The target was the carrier domain of a polyketide synthase-nonribosomal peptide synthetase from Aspergillus clavatus.

Target sequence: TDESPSMAKMRDVWATVIPQEVLAHFELGPASNFFQVGGDSMLLVRLQTEINKVFGTSISLFQLFDASSLTGMVSLIDHSE

Starting antibody Fv: VH: QVQLQESGPGLVKPSETLSLTCTVSGFSVSGSRLHWVRQAPGKGLEWLGVIYSFGNIYYNTPFTSRLTISVDTSKNQFSLKLSSVTAADTAVYYCARQLLAALAHWGQGTLVTVSS VL: EIVLTQSPDFQSVTPKEKVTITCRASQSVPAFFHWYQQKPDQSPKLLIKHGTELVSGIPSRFSGSGSGTDFTLTINSLEAEDAATYYCQQVSYTSTTFGQGTKLEIK

Computed backbone of the complex, before any changes:
Amino acid sequence: TDESPSMAKMRDVWATVIPQEVLAHFELGPASNFFQVGGDSMLLVRLQTEINKVFGTSISLFQLFDASSLTGMVSLIDHSE
Amino acid sequence: QVQLQESGPGLVKPSETLSLTCTVSGFSVSGSRLHWVRQAPGKGLEWLGVIYSFGNIYYNTPFTSRLTISVDTSKNQFSLKLSSVTAADTAVYYCARQLLAALAHWGQGTLVTVSS
Amino acid sequence: EIVLTQSPDFQSVTPKEKVTITCRASQSVPAFFHWYQQKPDQSPKLLIKHGTELVSGIPSRFSGSGSGTDFTLTINSLEAEDAATYYCQQVSYTSTTFGQGTKLEIK
């Protein structure tokens, strides 16, 4: 079945933040963990900015730290309303 | 409304496996970062490990060979097994929930004594 | 591994005094730094999160400050109920570390 619109958007947002070298050799999936696919503290700040811009949210850096998988971050978006 | 409660045997013999369960209510273990912390009598807090059910398990280095943390989402529980225990493992064991990078909610703790 | 060293280990204090507890990290820590209070026979309780943010329900006489390697917990005008052991903590995505604790007793 097709993935949710939120999941597709989140994967695209991660792709703008994760180094292209990593993405050339790795496909992001629901279980992907940001800190295991080339993410770090500096990139998490950039990710926060992009997530909030794309989804119109105000998710904190601390919430993203807690929920560091693609699925986890989509869950934050779905419950932030 | 959020509660965590540790349960398990209060007495464990040396060389055996210490096994504890944390039962939670008011939130789901699924998608949560959940910690085990212990405190030997009269001593400070010692972090044991964390489980994130959508990702990873991380253990404090001295425990990597003896410690297993697991989650059971159908029962809304997470568990600790510590093998080959000695008297040095006598402690109060706490489970705790991470929110916004801090350990915001703690169980009441359970004393486990390792003795013959 | 980041080691957190608190000072002092123990302090006997008079009510109404200002109390300062310090926590030094062996290397610069991220923003994820916290303080906990533990009274005898009780679970730890989160007091200050993120270095400086007072947790809801904690009296305003408690404050936190510092960054990098040096962090401070301050109790302005100590009350008898503040007799407890205080722990600092840092959190990373793979681990966490607690300081050794600072025990405050009422003189």
């Amino acid at each position: 079945t097709d993935e949710s619109p939120s999941m597709a958007k989140m994967r695209d947002v991660w792709a703008t933040v994760i180094p292209q070298e990593v993405l050339a050799h790795f496909e992001l999936g629901p279980a992907s963990n940001f800190f295991q696919v080339g993410g770090d503290s500096m990139l998490l700040v950039r990710l926060q900015t992009e997530i909030n811009k794309v989804f119109g949210t105000s998710i904190s850096l601390f919430q993203l730290f807690d929920a560091s998988s693609l699925t986890g971050m989509v869950s934050l978006i779905d419950h932030s309303e | 409304q959020v509660q965590l409660q540790e349960s398990g045997p209060g007495l464990v013999k040396p060389s055996e496996t210490l096994s504890l369960t944390c039962t939670v209510s008011g939130f789901s273990v699924s998608g949560s970062r959940l910690h085990w912390v212990r405190q030997a009598p009269g001593k400070g807090l010692e972090w044991l490990g964390v489980i994130y059910s959508f990702g990873n398990i991380y253990y404090n280095t001295p425990f990597t060979s003896r410690l297993t943390i697991s989650v059971d989402t159908s029962k809304n529980q997470f568990s600790l097994k510590l093998s080959s225990v000695t008297a040095a493992d006598t402690a109060v064991y706490y489970c705790a929930r991470q929110l916004l990078a801090a350990l915001a909610h703690w169980g009441q703790g359970t004393l486990v004594t390792v003795s013959s | 591994e980041i080691v957190l060293t608190q000072s002092p280990d123990f302090q006997s204090v008079t009510p109404k005094e200002k109390v300062t507890i310090t926590c030094r990290a062996s290397q610069s820590v991220p923003a994820f730094f916290h303080w906990y209070q533990q009274k005898p026979d009780q679970s730890p309780k989160l007091l200050i999160k993120h270095g400086t943010e007072l947790v809801s329900g904690i009296p305003s006489r408690f404050s936190g400050s510092g960054s990098g390697t040096d962090f401070t917990l301050t109790i302005n005008s100590l009350e008898a109920e503040d007799a407890a052991t205080y722990y600092c903590q840092q959190v990373s995505y793979t681990s966490t570390t607690f300081g050794q604790g600072t025990k405050l007793e009422i003189k």

All structures and binding effects described here came from computation, and none was measured.

The first design carried H:Q98M in CDR-H3 (H: and L: mark the sequentially numbered heavy and light chains, and target residues have no prefix). H:Gln98 had hydrogen-bonded to Asp66. The variant was predicted to bind about as avidly as the starting design, which remained the template, the best design so far. H:Met98 lay against Phe65 and H:Arg33 gained a salt bridge to Asp66, while CDR-H2 lost its packing against Ala67, Thr71 and Gly72. Gains and losses probably cancelled.

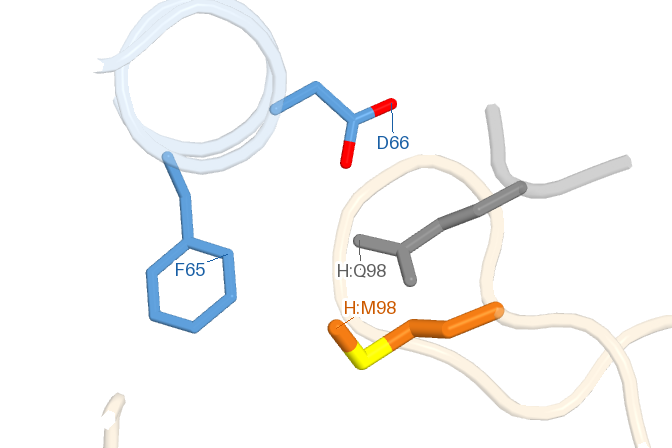
H:Q98M beside Phe65 and Asp66, with the old side chain in gray, the new one in orange and target residues in blue. The close-ups each come from a single predicted structure, whose polar contacts are dashed; only those that persist from model to model count as bonds in the text.

L:F32Q replaced a CDR-L1 ring that rested on Phe62 and Phe65, both in a target helix. With this change, the modelled binder engaged the target less readily. No reliable bound arrangement emerged, but a polar amide was presumably a poor substitute for a phenyl ring against two aromatic side chains.

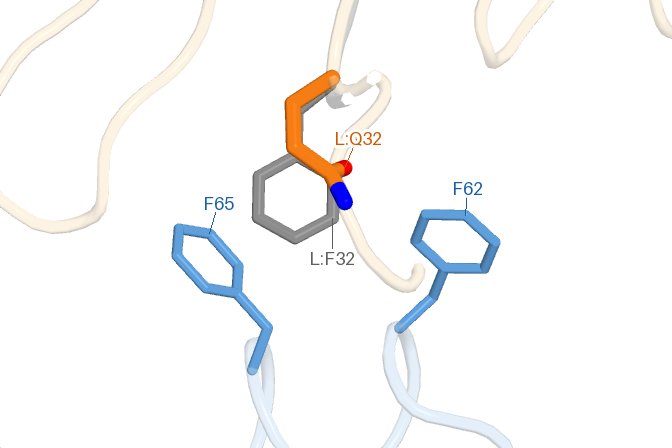
L:F32Q, overlaid on the template's pose, with Phe62 and Phe65.

In CDR-H2, H:N56L altered an asparagine that hydrogen-bonded to Asn33 and Gln36. Introducing leucine was expected to weaken binding. Its placement was uncertain, though a side chain of similar size with no polar atoms could not have kept those bonds, which was the likely cost.

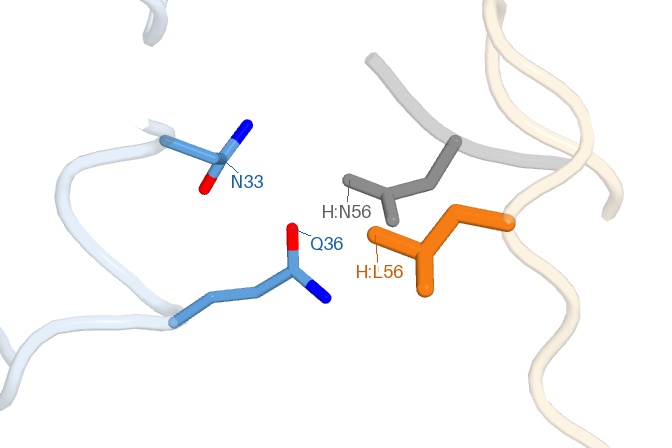
H:N56L with target residues Asn33 and Gln36.

The next design combined H:Y52F in CDR-H2 with H:A101G in CDR-H3. H:Tyr52 had touched Ala67 and hydrogen-bonded to the Ser68 backbone, while H:Ala101 had leaned on Phe65 and bonded to Asp66 through its own backbone. The computed effect on binding was unfavorable. The complex could not be modelled with confidence, and the missing hydroxyl, the missing methyl or both could have been responsible.

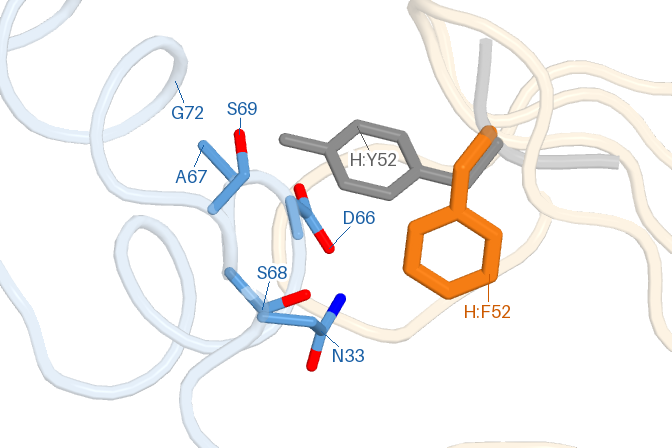
H:Y52F, overlaid on the template's pose, near Asn33, Asp66, Ala67 and Ser68.

H:Y52H changed only the tyrosine that met Ala67 and Ser68. This binder was predicted to hold the target less avidly than the template. Its contacts were unresolved. In this template, the shorter, more polar imidazole may have been unable to reproduce the tyrosine's packing and reach.

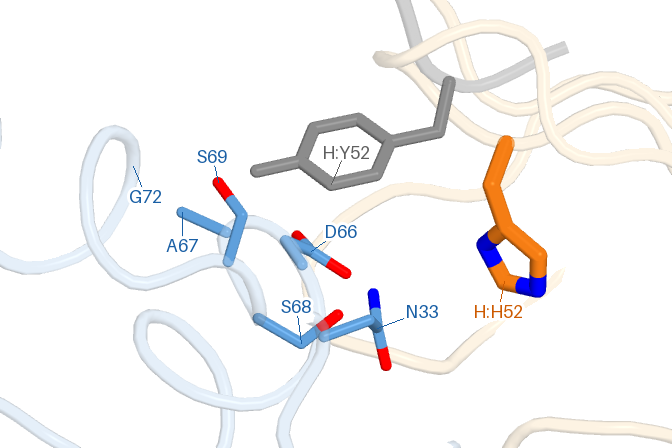
H:Y52H with nearby Asn33, Asp66, Ala67 and Ser68.

H:R33N shortened a CDR-H1 arginine that lay against Asp66. In the prediction, the binder now bound more readily, and this design became the template. H:Asn33 hydrogen-bonded to the backbone of Asp66, suggesting that a compact amide suited the site better than a long, charged chain. CDR-H2 contacts also shifted: H:Tyr52 left Ala67, and H:Phe54 exchanged Thr71 and Gly72 for Ser69.

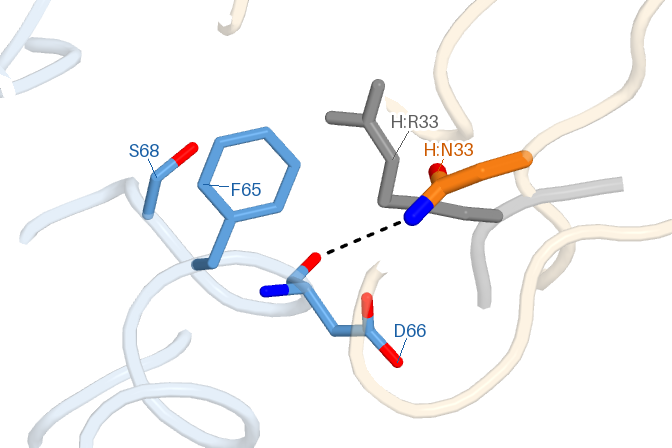
H:R33N beside Phe65, Asp66 and Ser68.

H:A101G was then made alone, at the alanine that touched Phe65 and made a backbone hydrogen bond to Asp66. With glycine introduced, modelled binding weakened. The backbone bond survived but the Phe65 contact did not, so even one methyl group appeared to matter against that ring. Glycine may also have loosened the loop.

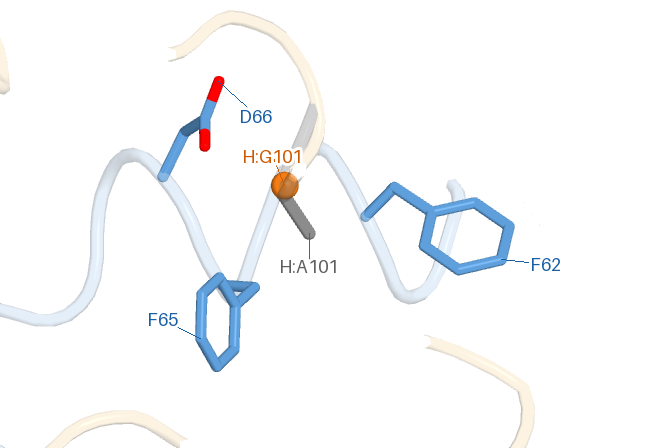
H:A101G with Phe62, Phe65 and Asp66.

H:Y52V replaced a tyrosine that, in this template, only grazed Phe65. The predicted effect on binding was about neutral, and the change was not kept. Valine just brushed the target's Asn33, to which L:Tyr93 lost a hydrogen bond, while H:Phe54 gained packing against Thr71 and H:Tyr58 against Gln36. The tyrosine had probably become less important once H:R33N was in place, and its neighbors may have compensated for its removal.

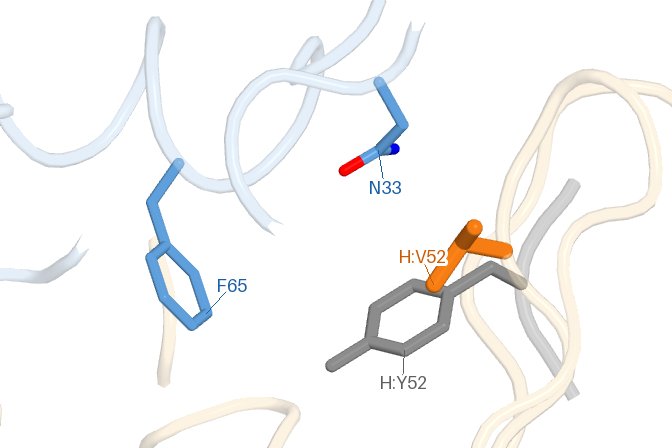
H:Y52V with target residues Asn33 and Phe65.

H:F54K put lysine in place of the CDR-H2 phenylalanine that rested on Ser69. The resulting binder was computed to engage the target less readily. No dependable structure showed why, although lost ring packing or a poorly accommodated positive charge were both plausible.

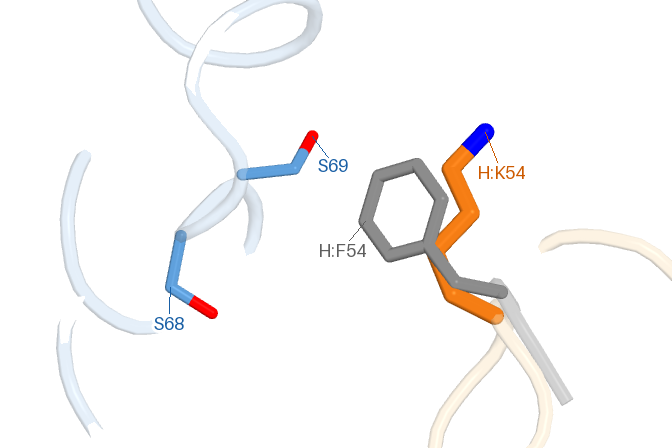
H:F54K near Ser68 and Ser69.

L:V91W and L:S92G came together in CDR-L3, where the valine had pressed against Phe65 and the serine had scarcely reached it. Introducing the pair was expected to weaken binding greatly. The binder could not be placed reliably. Tryptophan may have been too bulky beside Phe65, or glycine may have made the loop too flexible, but the two were not tested apart.

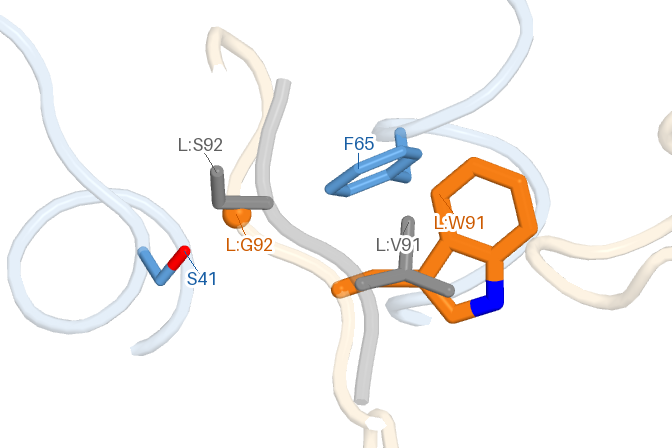
L:V91W and L:S92G with Ser41 and Phe65.

Another design paired H:N33W with L:F32M. H:Asn33 had bonded to the Asp66 backbone, and L:Phe32 had nestled against Leu61, Phe62 and Phe65. The computed effect was strongly unfavorable, and the binding geometry was left undefined. Disturbing a polar anchor and an aromatic cluster at once could account for this, though neither change could be singled out.

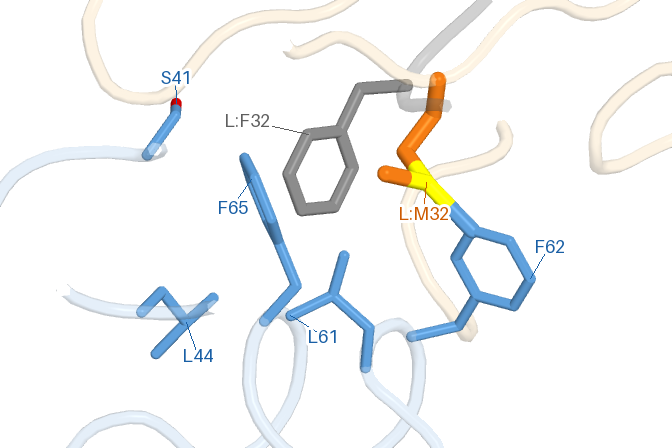
L:F32M among Ser41, Leu44, Leu61, Phe62 and Phe65.

In CDR-L2, H:Asn33's side of the interface was left alone and L:H50L replaced a histidine that lay on Phe62. This binder was predicted to bind far less avidly than the template. There were no trustworthy new contacts to inspect. Since leucine is the more hydrophobic residue, the site seemed to depend on histidine's flat ring or its polar nitrogens.

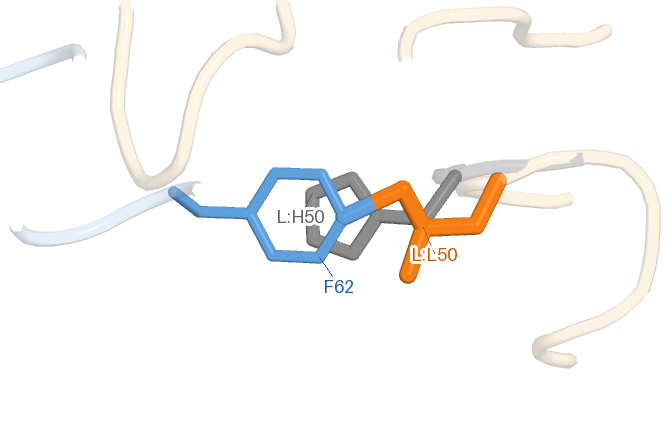
L:H50L beside Phe62.

H:N33D and L:A31V altered the asparagine bonded to the Asp66 backbone and a CDR-L1 alanine touching Phe62. With both, the modelled binder took up the target less readily, and its position was uncertain. Aspartate lacks the amide's hydrogen-bond donor and might have been repelled by Asp66, while valine might have crowded Phe62. Either could have caused the decline.

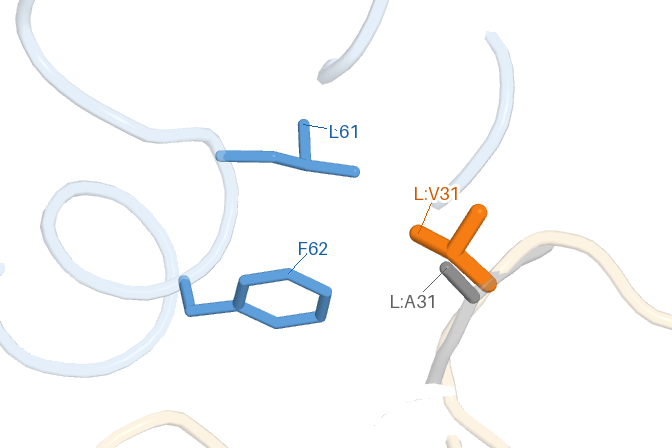
L:A31V with Leu61 and Phe62.

L:P30L exchanged a CDR-L1 proline that contacted Ser41. Introducing leucine was predicted to improve binding greatly, and this design became the template. L:Leu30 kept the Ser41 contact and also reached Met42 on the same helix. The added hydrophobic packing was a likely reason, perhaps helped by release of proline's constraint on the backbone.

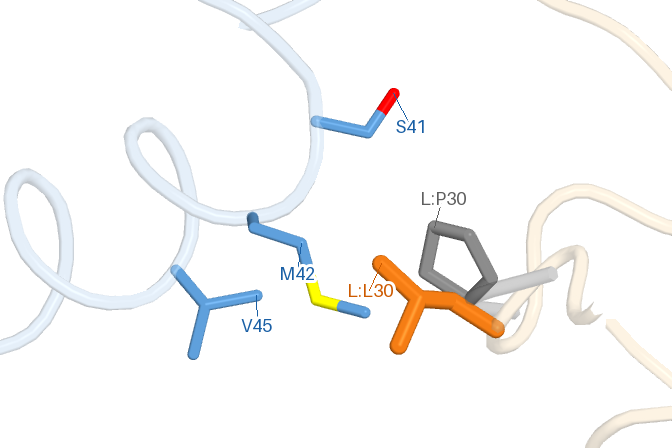
L:P30L beside Ser41, Met42 and Val45.

H:F54D and H:A101S were made together. H:Phe54 by then rested on the target's Asn33, while H:Ala101 still touched Phe65 and bonded to Asp66 through its backbone. The computed effect was favorable, and both changes entered the template. H:Asp54 hydrogen-bonded to Asn33, H:Ser101 preserved both of the alanine's contacts, and L:Tyr93 gained packing against Ser68. A polar partner may have suited Asn33 better than a ring did, but the gain could not be assigned to either change alone.

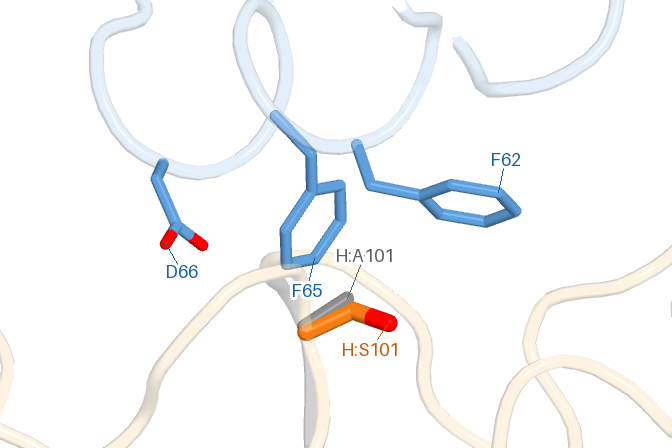
H:A101S with Phe62, Phe65 and Asp66.

L:F32Y added a hydroxyl to the ring seated against Leu61, Phe62 and Phe65. The binder was expected to hold the target far less avidly than the template. Tyrosine touched the same residues, so the contacts did not explain the drop. One possibility was the cost of burying a hydroxyl in a snug, nonpolar site.

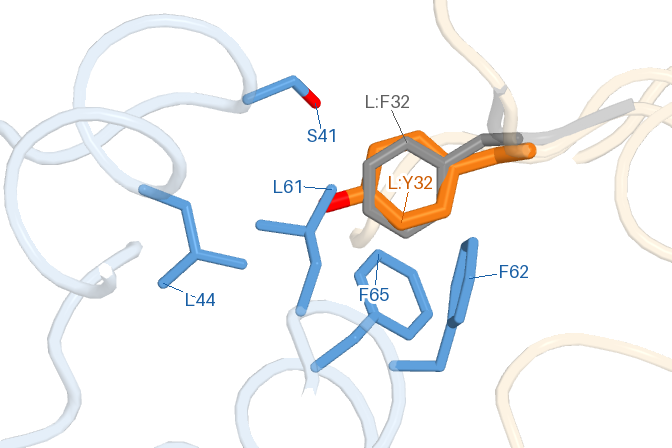
L:F32Y among Ser41, Leu44, Leu61, Phe62 and Phe65.

H:Y58L replaced a CDR-H2 tyrosine that hydrogen-bonded to Gln36. In the model, the binder bound much as before, and the template stood. Leucine made no lasting target contact, and L:Tyr93 lost its packing against Phe65 and Ser68. It was unclear why these losses cost so little, though the bond to Gln36 appeared dispensable.

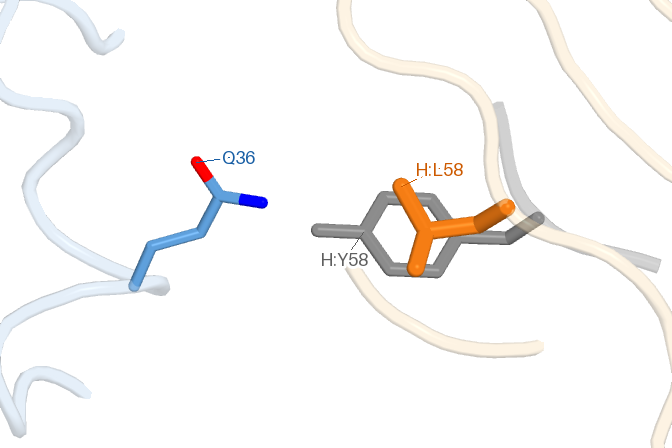
H:Y58L near Gln36.

H:G31N in CDR-H1 and L:T96S in CDR-L3 changed two residues that had no persistent contact with the target. Their predicted effect on binding was essentially nil, and they were not carried forward. Neither new side chain engaged the target steadily, which probably explained the result.

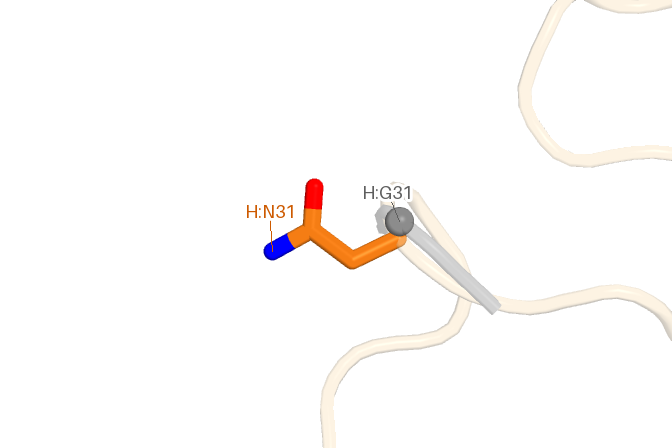
H:G31N, with no target residue close enough to be drawn.

The best design overall carried H:R33N, H:F54D, H:A101S and L:P30L, and it ranked far above the starting design in predicted binding.

Final sequence: VH: QVQLQESGPGLVKPSETLSLTCTVSGFSVSGSNLHWVRQAPGKGLEWLGVIYSDGNIYYNTPFTSRLTISVDTSKNQFSLKLSSVTAADTAVYYCARQLLSALAHWGQGTLVTVSS VL: EIVLTQSPDFQSVTPKEKVTITCRASQSVLAFFHWYQQKPDQSPKLLIKHGTELVSGIPSRFSGSGSGTDFTLTINSLEAEDAATYYCQQVSYTSTTFGQGTKLEIK

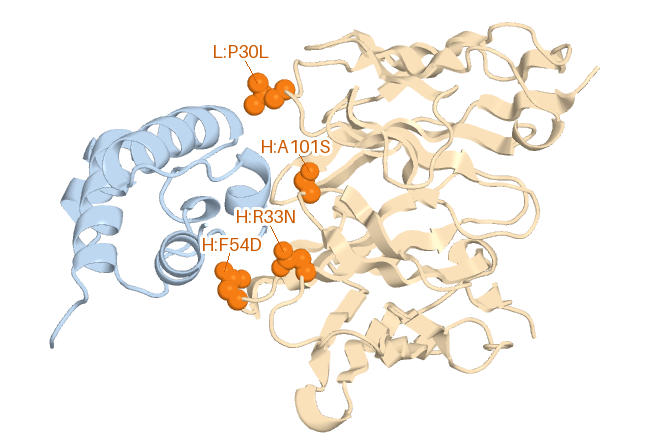
The whole final complex, with the target in pale blue, the binder in pale orange and the side chains that differ from the start as orange spheres.

Taken together, the predictions favored a close fit around the target's Phe62 and Phe65. In the confidently modelled final complex, L:Phe32 spanned both rings and Leu61. L:Ala31, L:His50 and H:Leu100 lay against Phe62, while L:Val91, L:Tyr93 and H:Ser101 lay against Phe65. Single changes supported phenylalanine at L:32, histidine at L:50 and a small side chain over glycine at H:101. The largest predicted gain came from leucine at L:30, which extended the nonpolar contact to Met42.

Around that patch, the predictions favored compact hydrogen-bonding partners. Asp66 was held by H:Asn33, H:Gln98 and the backbone of H:100 and H:101, with asparagine preferred to arginine at H:33. H:Asn56 bonded to Gln36, and H:Asp54, tested only alongside H:Ser101, joined L:Tyr93 in bonding to the target's Asn33. There was latitude for methionine at H:98, leucine at H:58 and, with H:Asn33 present, valine at H:52.

The predictions argued against glutamine or even tyrosine at L:32, leucine at L:50 or H:56, lysine at H:54, glycine at H:101 and, in the starting design, histidine at H:52. Extra bulk at L:31 or L:91, and tryptophan or aspartate at H:33, also looked worth avoiding, although that evidence came only from paired changes.